# A minibinder along a strand of a DUF503 protein

The surface covered by this binder was an exposed β-strand on a DUF503 domain-containing protein from Spirochaetota, together with the loops at either end, part of another strand and a spot on a helix. It mixed acidic, polar and hydrophobic side chains with a run of accessible backbone.

The target sequence, possibly one domain of the protein, was: MFIIIGYVKFFIEEASSLKDRRNIVKSVLRSLKNRFNISLVEWEDGEDFHYGKIGISAICNGRSSVNSLKEKIINFIDSYYPGRICDYSFQIEDIGDFDR

The starting design, a 94-residue minibinder, was: MPRYRLRIDAPDRPPLVLEFSEPVTTVIEDADATTTITVRPDGDAVVLTRETLRPRRVEDRFGRVPAEPDASSRPAKPEYFAADDREAVTVERL

Backbone model:
């Protein structure tokens, strides 16, 4: 059993205010939540409204499943904002012995 | 074509310094981890990836930093665009 935790940060050229950034990021969160069985948060990080940041976590049964999920999430965000992902970080941990 | 300097600082070891204009990959091996760092030019930006493999854990990092936007003046130093508790990675345009 594997856990994945991480974040994705992306540039939002069209944002013109903190409120505008929040609305755009919330729209991305809704789309991700409709497509994937994952936990998501808006990560409010600083005053720069041109950057959106999303926190992500999930549990998967297999190593290939967790790697596939990570790739699909990144590709989904990139399909909305081509070439605008500027930072991401993920940790994938094998928790196979957690019940011991 | 533009040239860059990659610098990797890590605790308890000398800095690794390389100059490049083509993509560069370097590997750092510790007792319990293998870290692969790749840096490449990408249009008007520089992209960094870092993967750290441990027995039960994988850590993946990606960063994209705009390259020097104006070549009509002195080259500015690129900002530090990747760091964590173990390795600090910087790229400078020469």

Nothing here was measured: the structures were predicted, and every verdict on binding was inferred from them.

The binder laid its sixth strand alongside the target's, pairing backbones from Arg56 in the preceding loop through to Arg64. A script chose the edits, and each candidate was compared with the baseline, the best design up to that point.

## The paired strand and the loop before it

The first candidate carried F62K. The binder's Phe62 had rested against the target's Ile85, Cys86, Asp87 and Tyr88, while pairing its backbone with Tyr88. The candidate scored far below the baseline, and no reliable pose emerged. A charged amine was probably a poor substitute for a ring on this largely nonpolar patch.

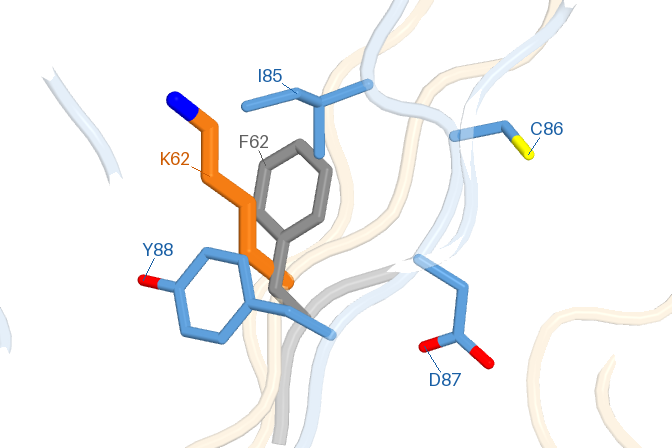
F62K beside the target's Ile85, Cys86, Asp87 and Tyr88, with the old side chain gray, the new one orange and target residues blue. Here and below, any dashes link polar atoms that lie close in one sampled model; the text counts only contacts that most of the models share.

R56F changed the binder's loop. Arg56 had lain against the target's Asp94, hydrogen-bonded to its backbone, and formed salt bridges with Asp94 and Asp97. This candidate underperformed badly in silico. Its placement was uncertain, plausibly because phenylalanine offered nothing to those acidic side chains.

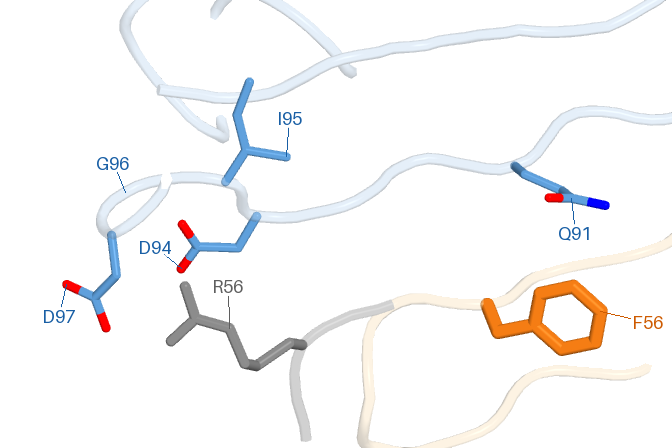
R56F laid onto the earlier design's pose, near the target's Asp94, Ile95, Gly96 and Asp97.

E59K reversed the charge of a binder glutamate that had only grazed the target's Phe90 and Gln91. The result fell far below the baseline, with no dependable pose. Such light contacts did not explain the loss, though glutamate may have helped balance a binder strand already rich in arginine.

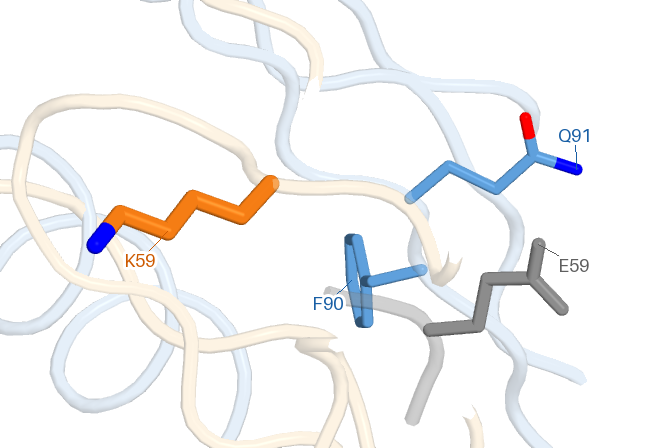
E59K laid onto the earlier design's pose, beside the target's Phe90 and Gln91.

R61I replaced a binder arginine that had hydrogen-bonded to the target's Tyr7, formed a salt bridge with Asp87 and leaned on Ser89. The candidate scored about level with the baseline, which stayed in place. Isoleucine merely brushed the target's Tyr88 and Ser89. Either the lost contacts were worth little, or isoleucine's preference for strands made up for them.

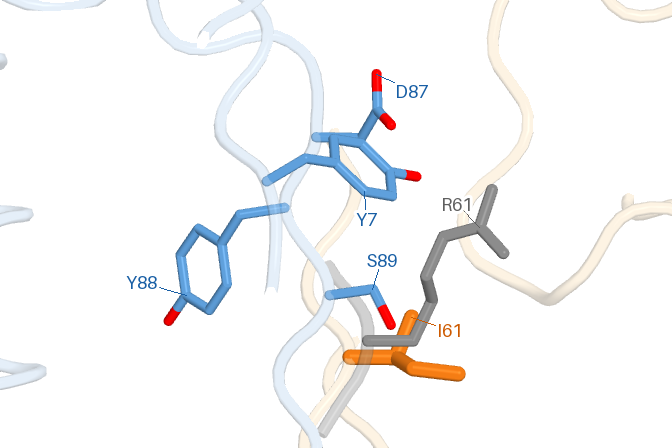
R61I among the target's Tyr7, Asp87, Tyr88 and Ser89.

D60T came next. The binder's Asp60 had made a salt bridge with Lys70 on the target's helix and paired backbones with Phe90. The candidate outperformed the baseline in silico and took its place. Thr60 kept the pairing and added a backbone hydrogen bond to the target's Ser89, while the binder's Arg57 and Glu59 settled against Gln91. Threonine suits β-strands much better than aspartate does, and a better-formed strand probably outweighed the lost salt bridge.

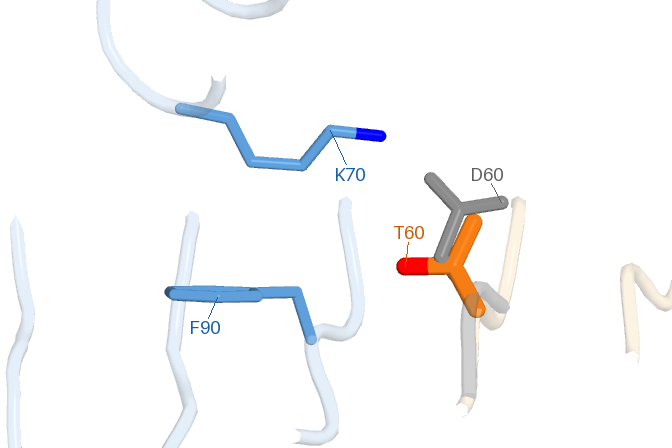
D60T beside the target's Lys70 and Phe90.

## An outlying strand and the loop facing the target's Asp94

With Thr60 carried forward, E29R reversed a charge on the binder's third strand, where Glu29 had no lasting contact with the target. The candidate roughly tied the baseline and was not kept. Arginine found no steady partner either, presumably lying too far from the interface to matter.

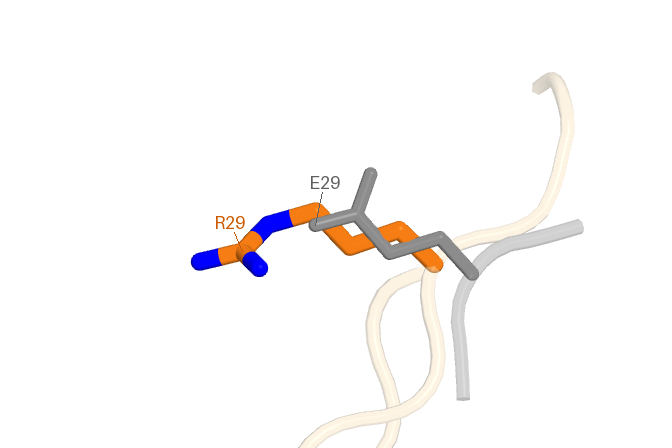
E29R, with no target residue close enough to be drawn.

R56G removed the binder side chain that had bridged to the target's Asp94 and Asp97. This one scored below the baseline. Glycine kept the backbone pairing with Asp94, but the pose shifted. The binder's Arg74 gained a backbone hydrogen bond to the target's Tyr51, and its Ala76 met Asp87, while its Arg61 let go of Tyr7, Asp87 and Ser89. The missing salt bridges had probably helped hold the binder in position.

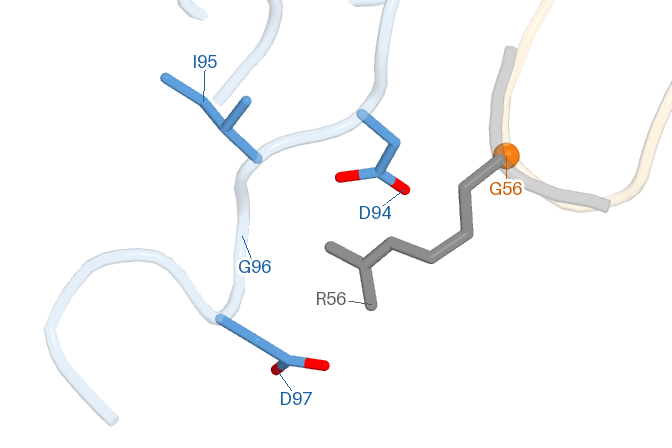
R56G near the target's Asp94, Ile95, Gly96 and Asp97.

R56I put a branched hydrocarbon in place of that same arginine, opposite the target's two aspartates. It underperformed by a wide margin in silico, and the binder could not be placed with confidence. Like glycine, isoleucine lacked the charge, and its nonpolar bulk beside acidic groups may have added a further cost.

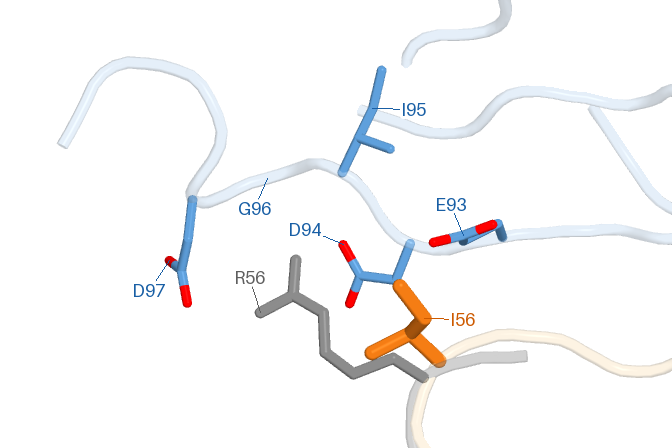
R56I laid onto the earlier design's pose, near the target's Glu93, Asp94, Ile95, Gly96 and Asp97.

## Along the target's strand

F62M exchanged the binder's ring, which in this baseline touched the target's Ile85, Cys86 and Tyr88, for a flexible sulfur-containing chain. It scored on a par with the baseline and was not adopted. Methionine still reached Ile85 and Tyr88 and kept the backbone pairing, though the pose moved. The binder's Thr60 traded its bond to the target's Ser89 for one to Lys70, its Tyr80 met Asp87, and its Arg61 lost the bonds to Tyr7 and Asp87. A long nonpolar side chain seemed sufficient here, even without a ring.

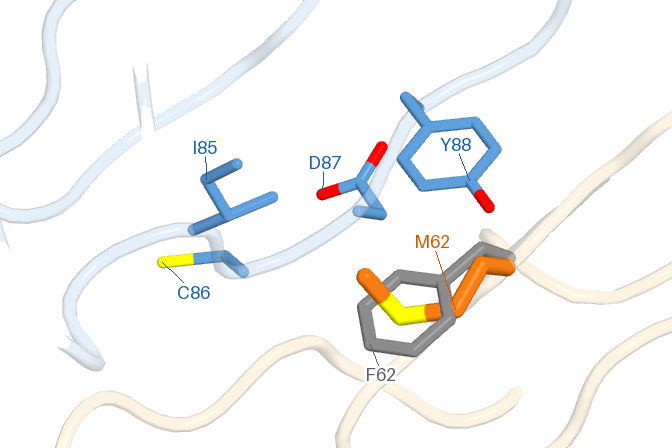
F62M against the target's Ile85, Cys86, Asp87 and Tyr88.

In E59Y, tyrosine replaced the binder glutamate that now rested on the target's Gln91. The candidate landed far below the baseline. Tyrosine also touched Gln91, but the binder's Arg56 lost its salt bridge to the target's Asp94, while its Arg57 gained one to Glu93. Removing the negative charge may have changed how the nearby arginines were arranged.

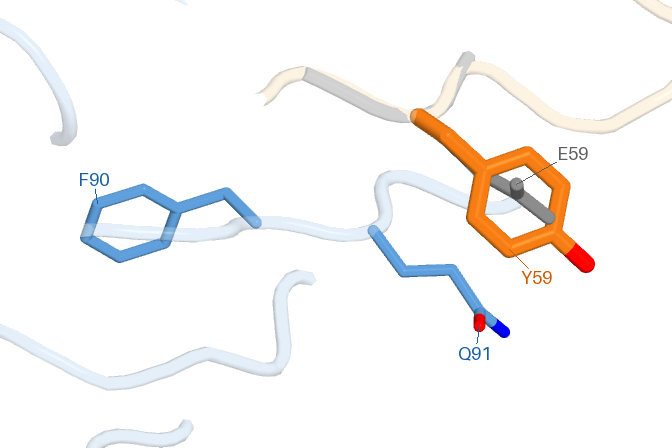
E59Y beside the target's Phe90 and Gln91.

F62V shortened the binder side chain spanning the target's Ile85, Cys86 and Tyr88. In silico, it underperformed the baseline. Valine kept both the pairing and the side-chain contact with Tyr88, but no longer touched Ile85 or Cys86. It was hydrophobic, yet apparently too short to cover the patch.

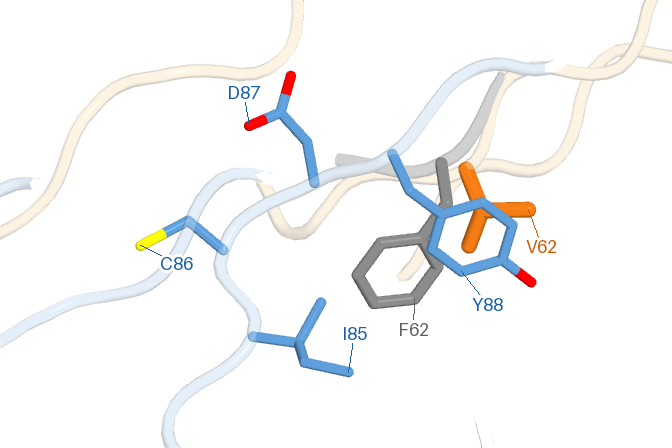
F62V against the target's Ile85, Cys86, Asp87 and Tyr88.

T60R altered the binder threonine that made backbone hydrogen bonds with the target's Ser89 and Phe90. This candidate scored well beneath the baseline, a large loss, and yielded no trustworthy pose. Arginine may have been too long for the site, and would have brought positive charge close to the target's Lys70.

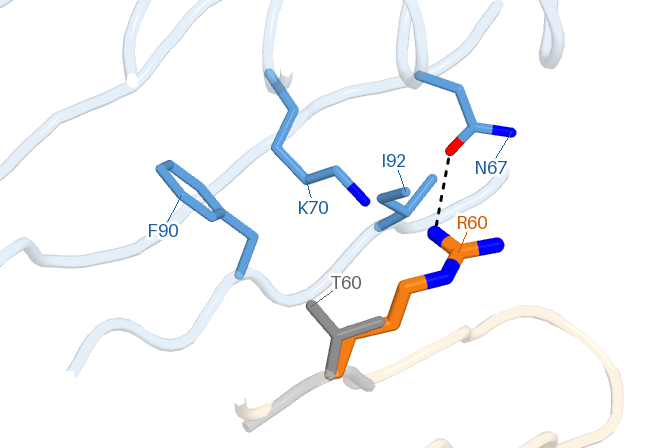
T60R near the target's Asn67, Lys70, Phe90 and Ile92.

R56Y offered a ring with a hydroxyl where the binder's arginine had engaged the target's Asp94 and Asp97. The candidate underperformed heavily in silico. Tyrosine retained only the backbone pairing with Asp94, and the binder's Arg57 picked up a salt bridge to the target's Glu93. Neither that bridge nor the hydroxyl appeared to replace a positive charge at position 56.

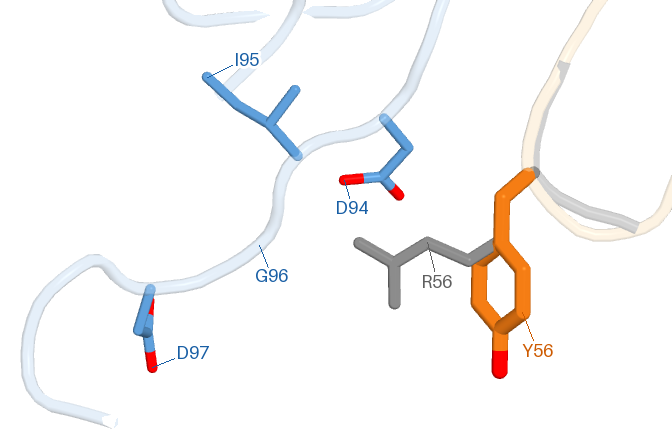
R56Y near the target's Asp94, Ile95, Gly96 and Asp97.

E59F swapped the binder's glutamate, lying against the target's Gln91, for a wholly nonpolar ring. It scored far below the baseline. Phenylalanine only skimmed the target's Ser89, Phe90 and Gln91, while the binder's Tyr80 gained contact with Asp87. Lysine, tyrosine and phenylalanine had all removed the negative charge, which suggested a role for it that the direct contacts did not reveal.

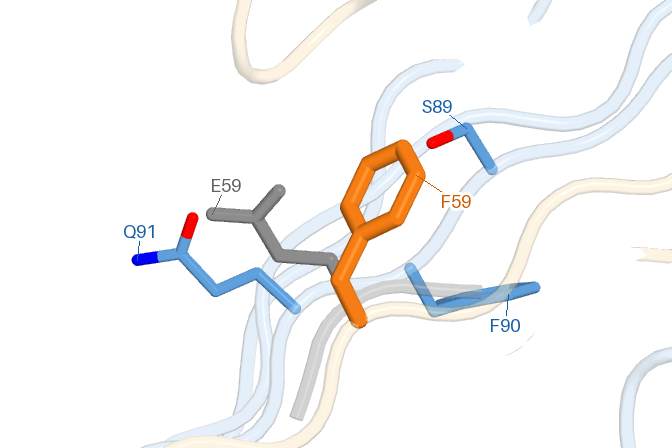
E59F beside the target's Ser89, Phe90 and Gln91.

F62A left just a methyl group where the binder's ring had covered the target's Ile85, Cys86 and Tyr88. A large drop below the baseline followed. Alanine touched and paired with Tyr88 alone. The binder's Thr60 gained a hydrogen bond to the target's Lys70, and its Glu59 slipped off Gln91. The trend from phenylalanine and methionine through valine to alanine pointed to a need for nonpolar bulk.

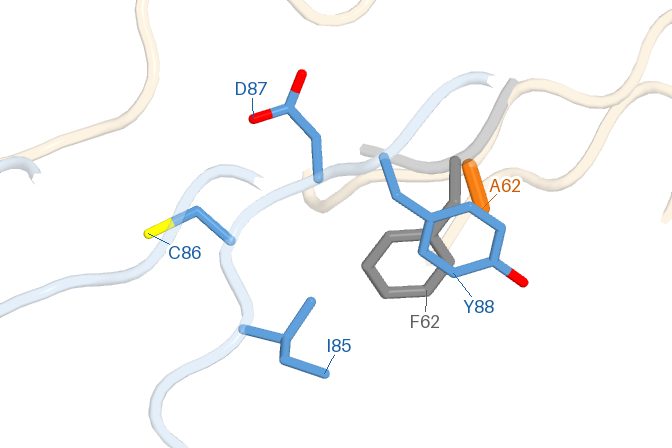
F62A against the target's Ile85, Cys86, Asp87 and Tyr88.

## Around the target's Cys86, Asp87 and Ser89

R64P changed the end of the binder's strand, where Arg64 had paired its backbone with the target's Cys86. The candidate underperformed severely in silico, without a convincing pose. Proline has no amide hydrogen to donate and restricts the backbone, so it probably disrupted the pairing.

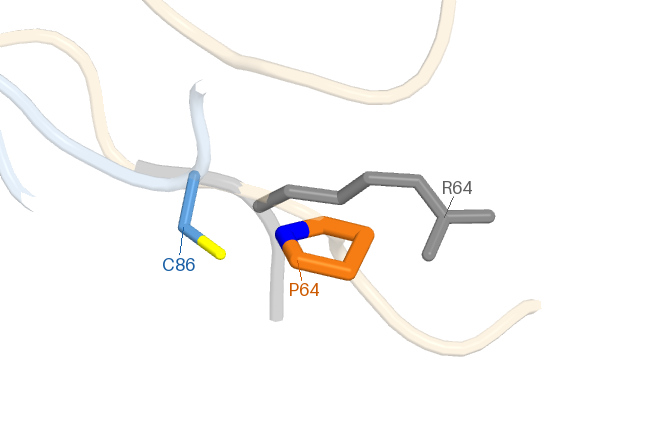
R64P beside the target's Cys86.

Y80G stripped the ring from a binder loop residue that had lightly touched the target's Cys86 and Asp87. It scored much the same as the baseline, which was retained. Glycine made a backbone hydrogen bond to Asp87, and the binder's Arg64 came against Cys86. Its Thr60 switched from the target's Ser89 to Lys70, and its Arg61 lost the bonds to Tyr7 and Asp87. The ring seemed dispensable, with gains and losses perhaps cancelling.

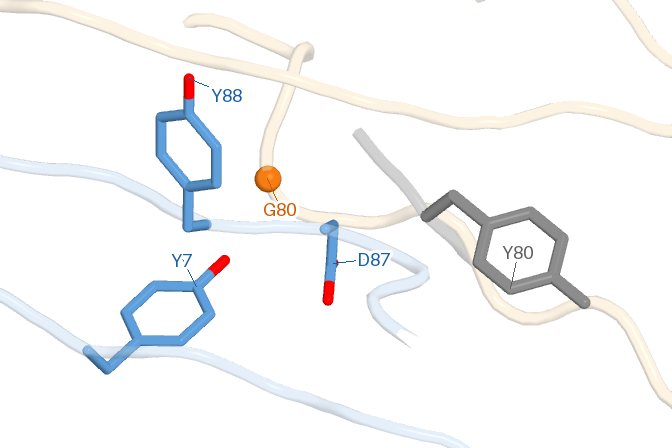
Y80G near the target's Tyr7, Asp87 and Tyr88, with the old binder laid onto the new pose.

T60W introduced the largest side chain where the binder's threonine had bonded to the target's Ser89 and Phe90. The outcome was far below the baseline, and the prediction left the binder's position in doubt. As with arginine, the likely trouble was too much bulk between the paired strands and the target's helix.

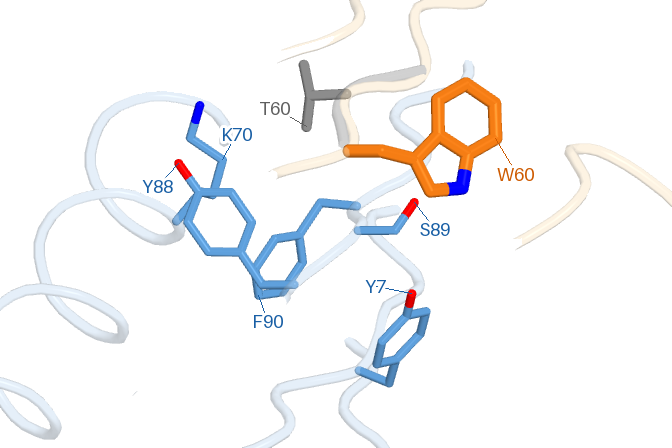
T60W among the target's Tyr7, Lys70, Tyr88, Ser89 and Phe90.

G63L added a side chain to a binder glycine that had scarcely met the target's Cys86 and Asp87. This candidate outperformed the baseline in silico and was carried forward. Leucine lay against Asp87. Beyond adding contact surface, it probably steadied the strand, since glycine is flexible and generally a poor strand former.

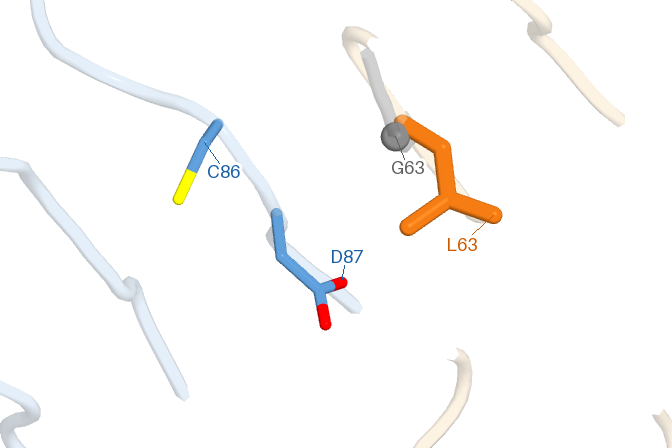
G63L beside the target's Cys86 and Asp87.

## The interface as a whole

The best design overall combined D60T and G63L. It scored far above the starting design, and its interface was predicted with confidence.

Its sequence was: MPRYRLRIDAPDRPPLVLEFSEPVTTVIEDADATTTITVRPDGDAVVLTRETLRPRRVETRFLRVPAEPDASSRPAKPEYFAADDREAVTVERL

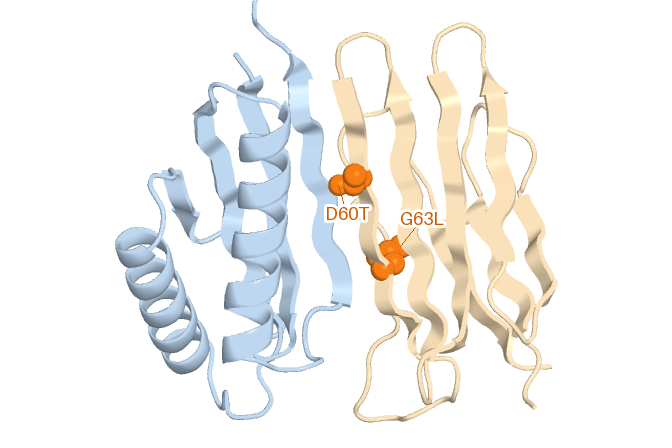
The final complex, with the target pale blue, the binder pale orange and the side chains that differ from the start as orange spheres.

The predictions favored a binder that paired an unbroken strand with the target's own. Binder positions 56, 58, 60, 62 and 64 carried that pairing, meeting the target's Asp94, Ile92, Phe90, Tyr88 and Cys86 in turn. Both retained edits installed better strand formers: a compact threonine at 60, and leucine at 63 against the target's Asp87.

Among the other side chains, the predictions favored arginine at binder position 56, facing the target's Asp94 and Asp97, and glutamate at 59, beside Gln91. Position 62 called for a large hydrophobe, phenylalanine or methionine, reaching the target's Ile85 and Tyr88. Binder positions 29, 61 and 80 each tolerated the one substitution tried, and the salt bridge to the target's Lys70 was expendable.

The changes they disfavored on the binder were uncharged residues at 56, especially bulky ones, lysine or aromatic rings at 59, large side chains at 60, short or charged ones at 62, and proline at 64.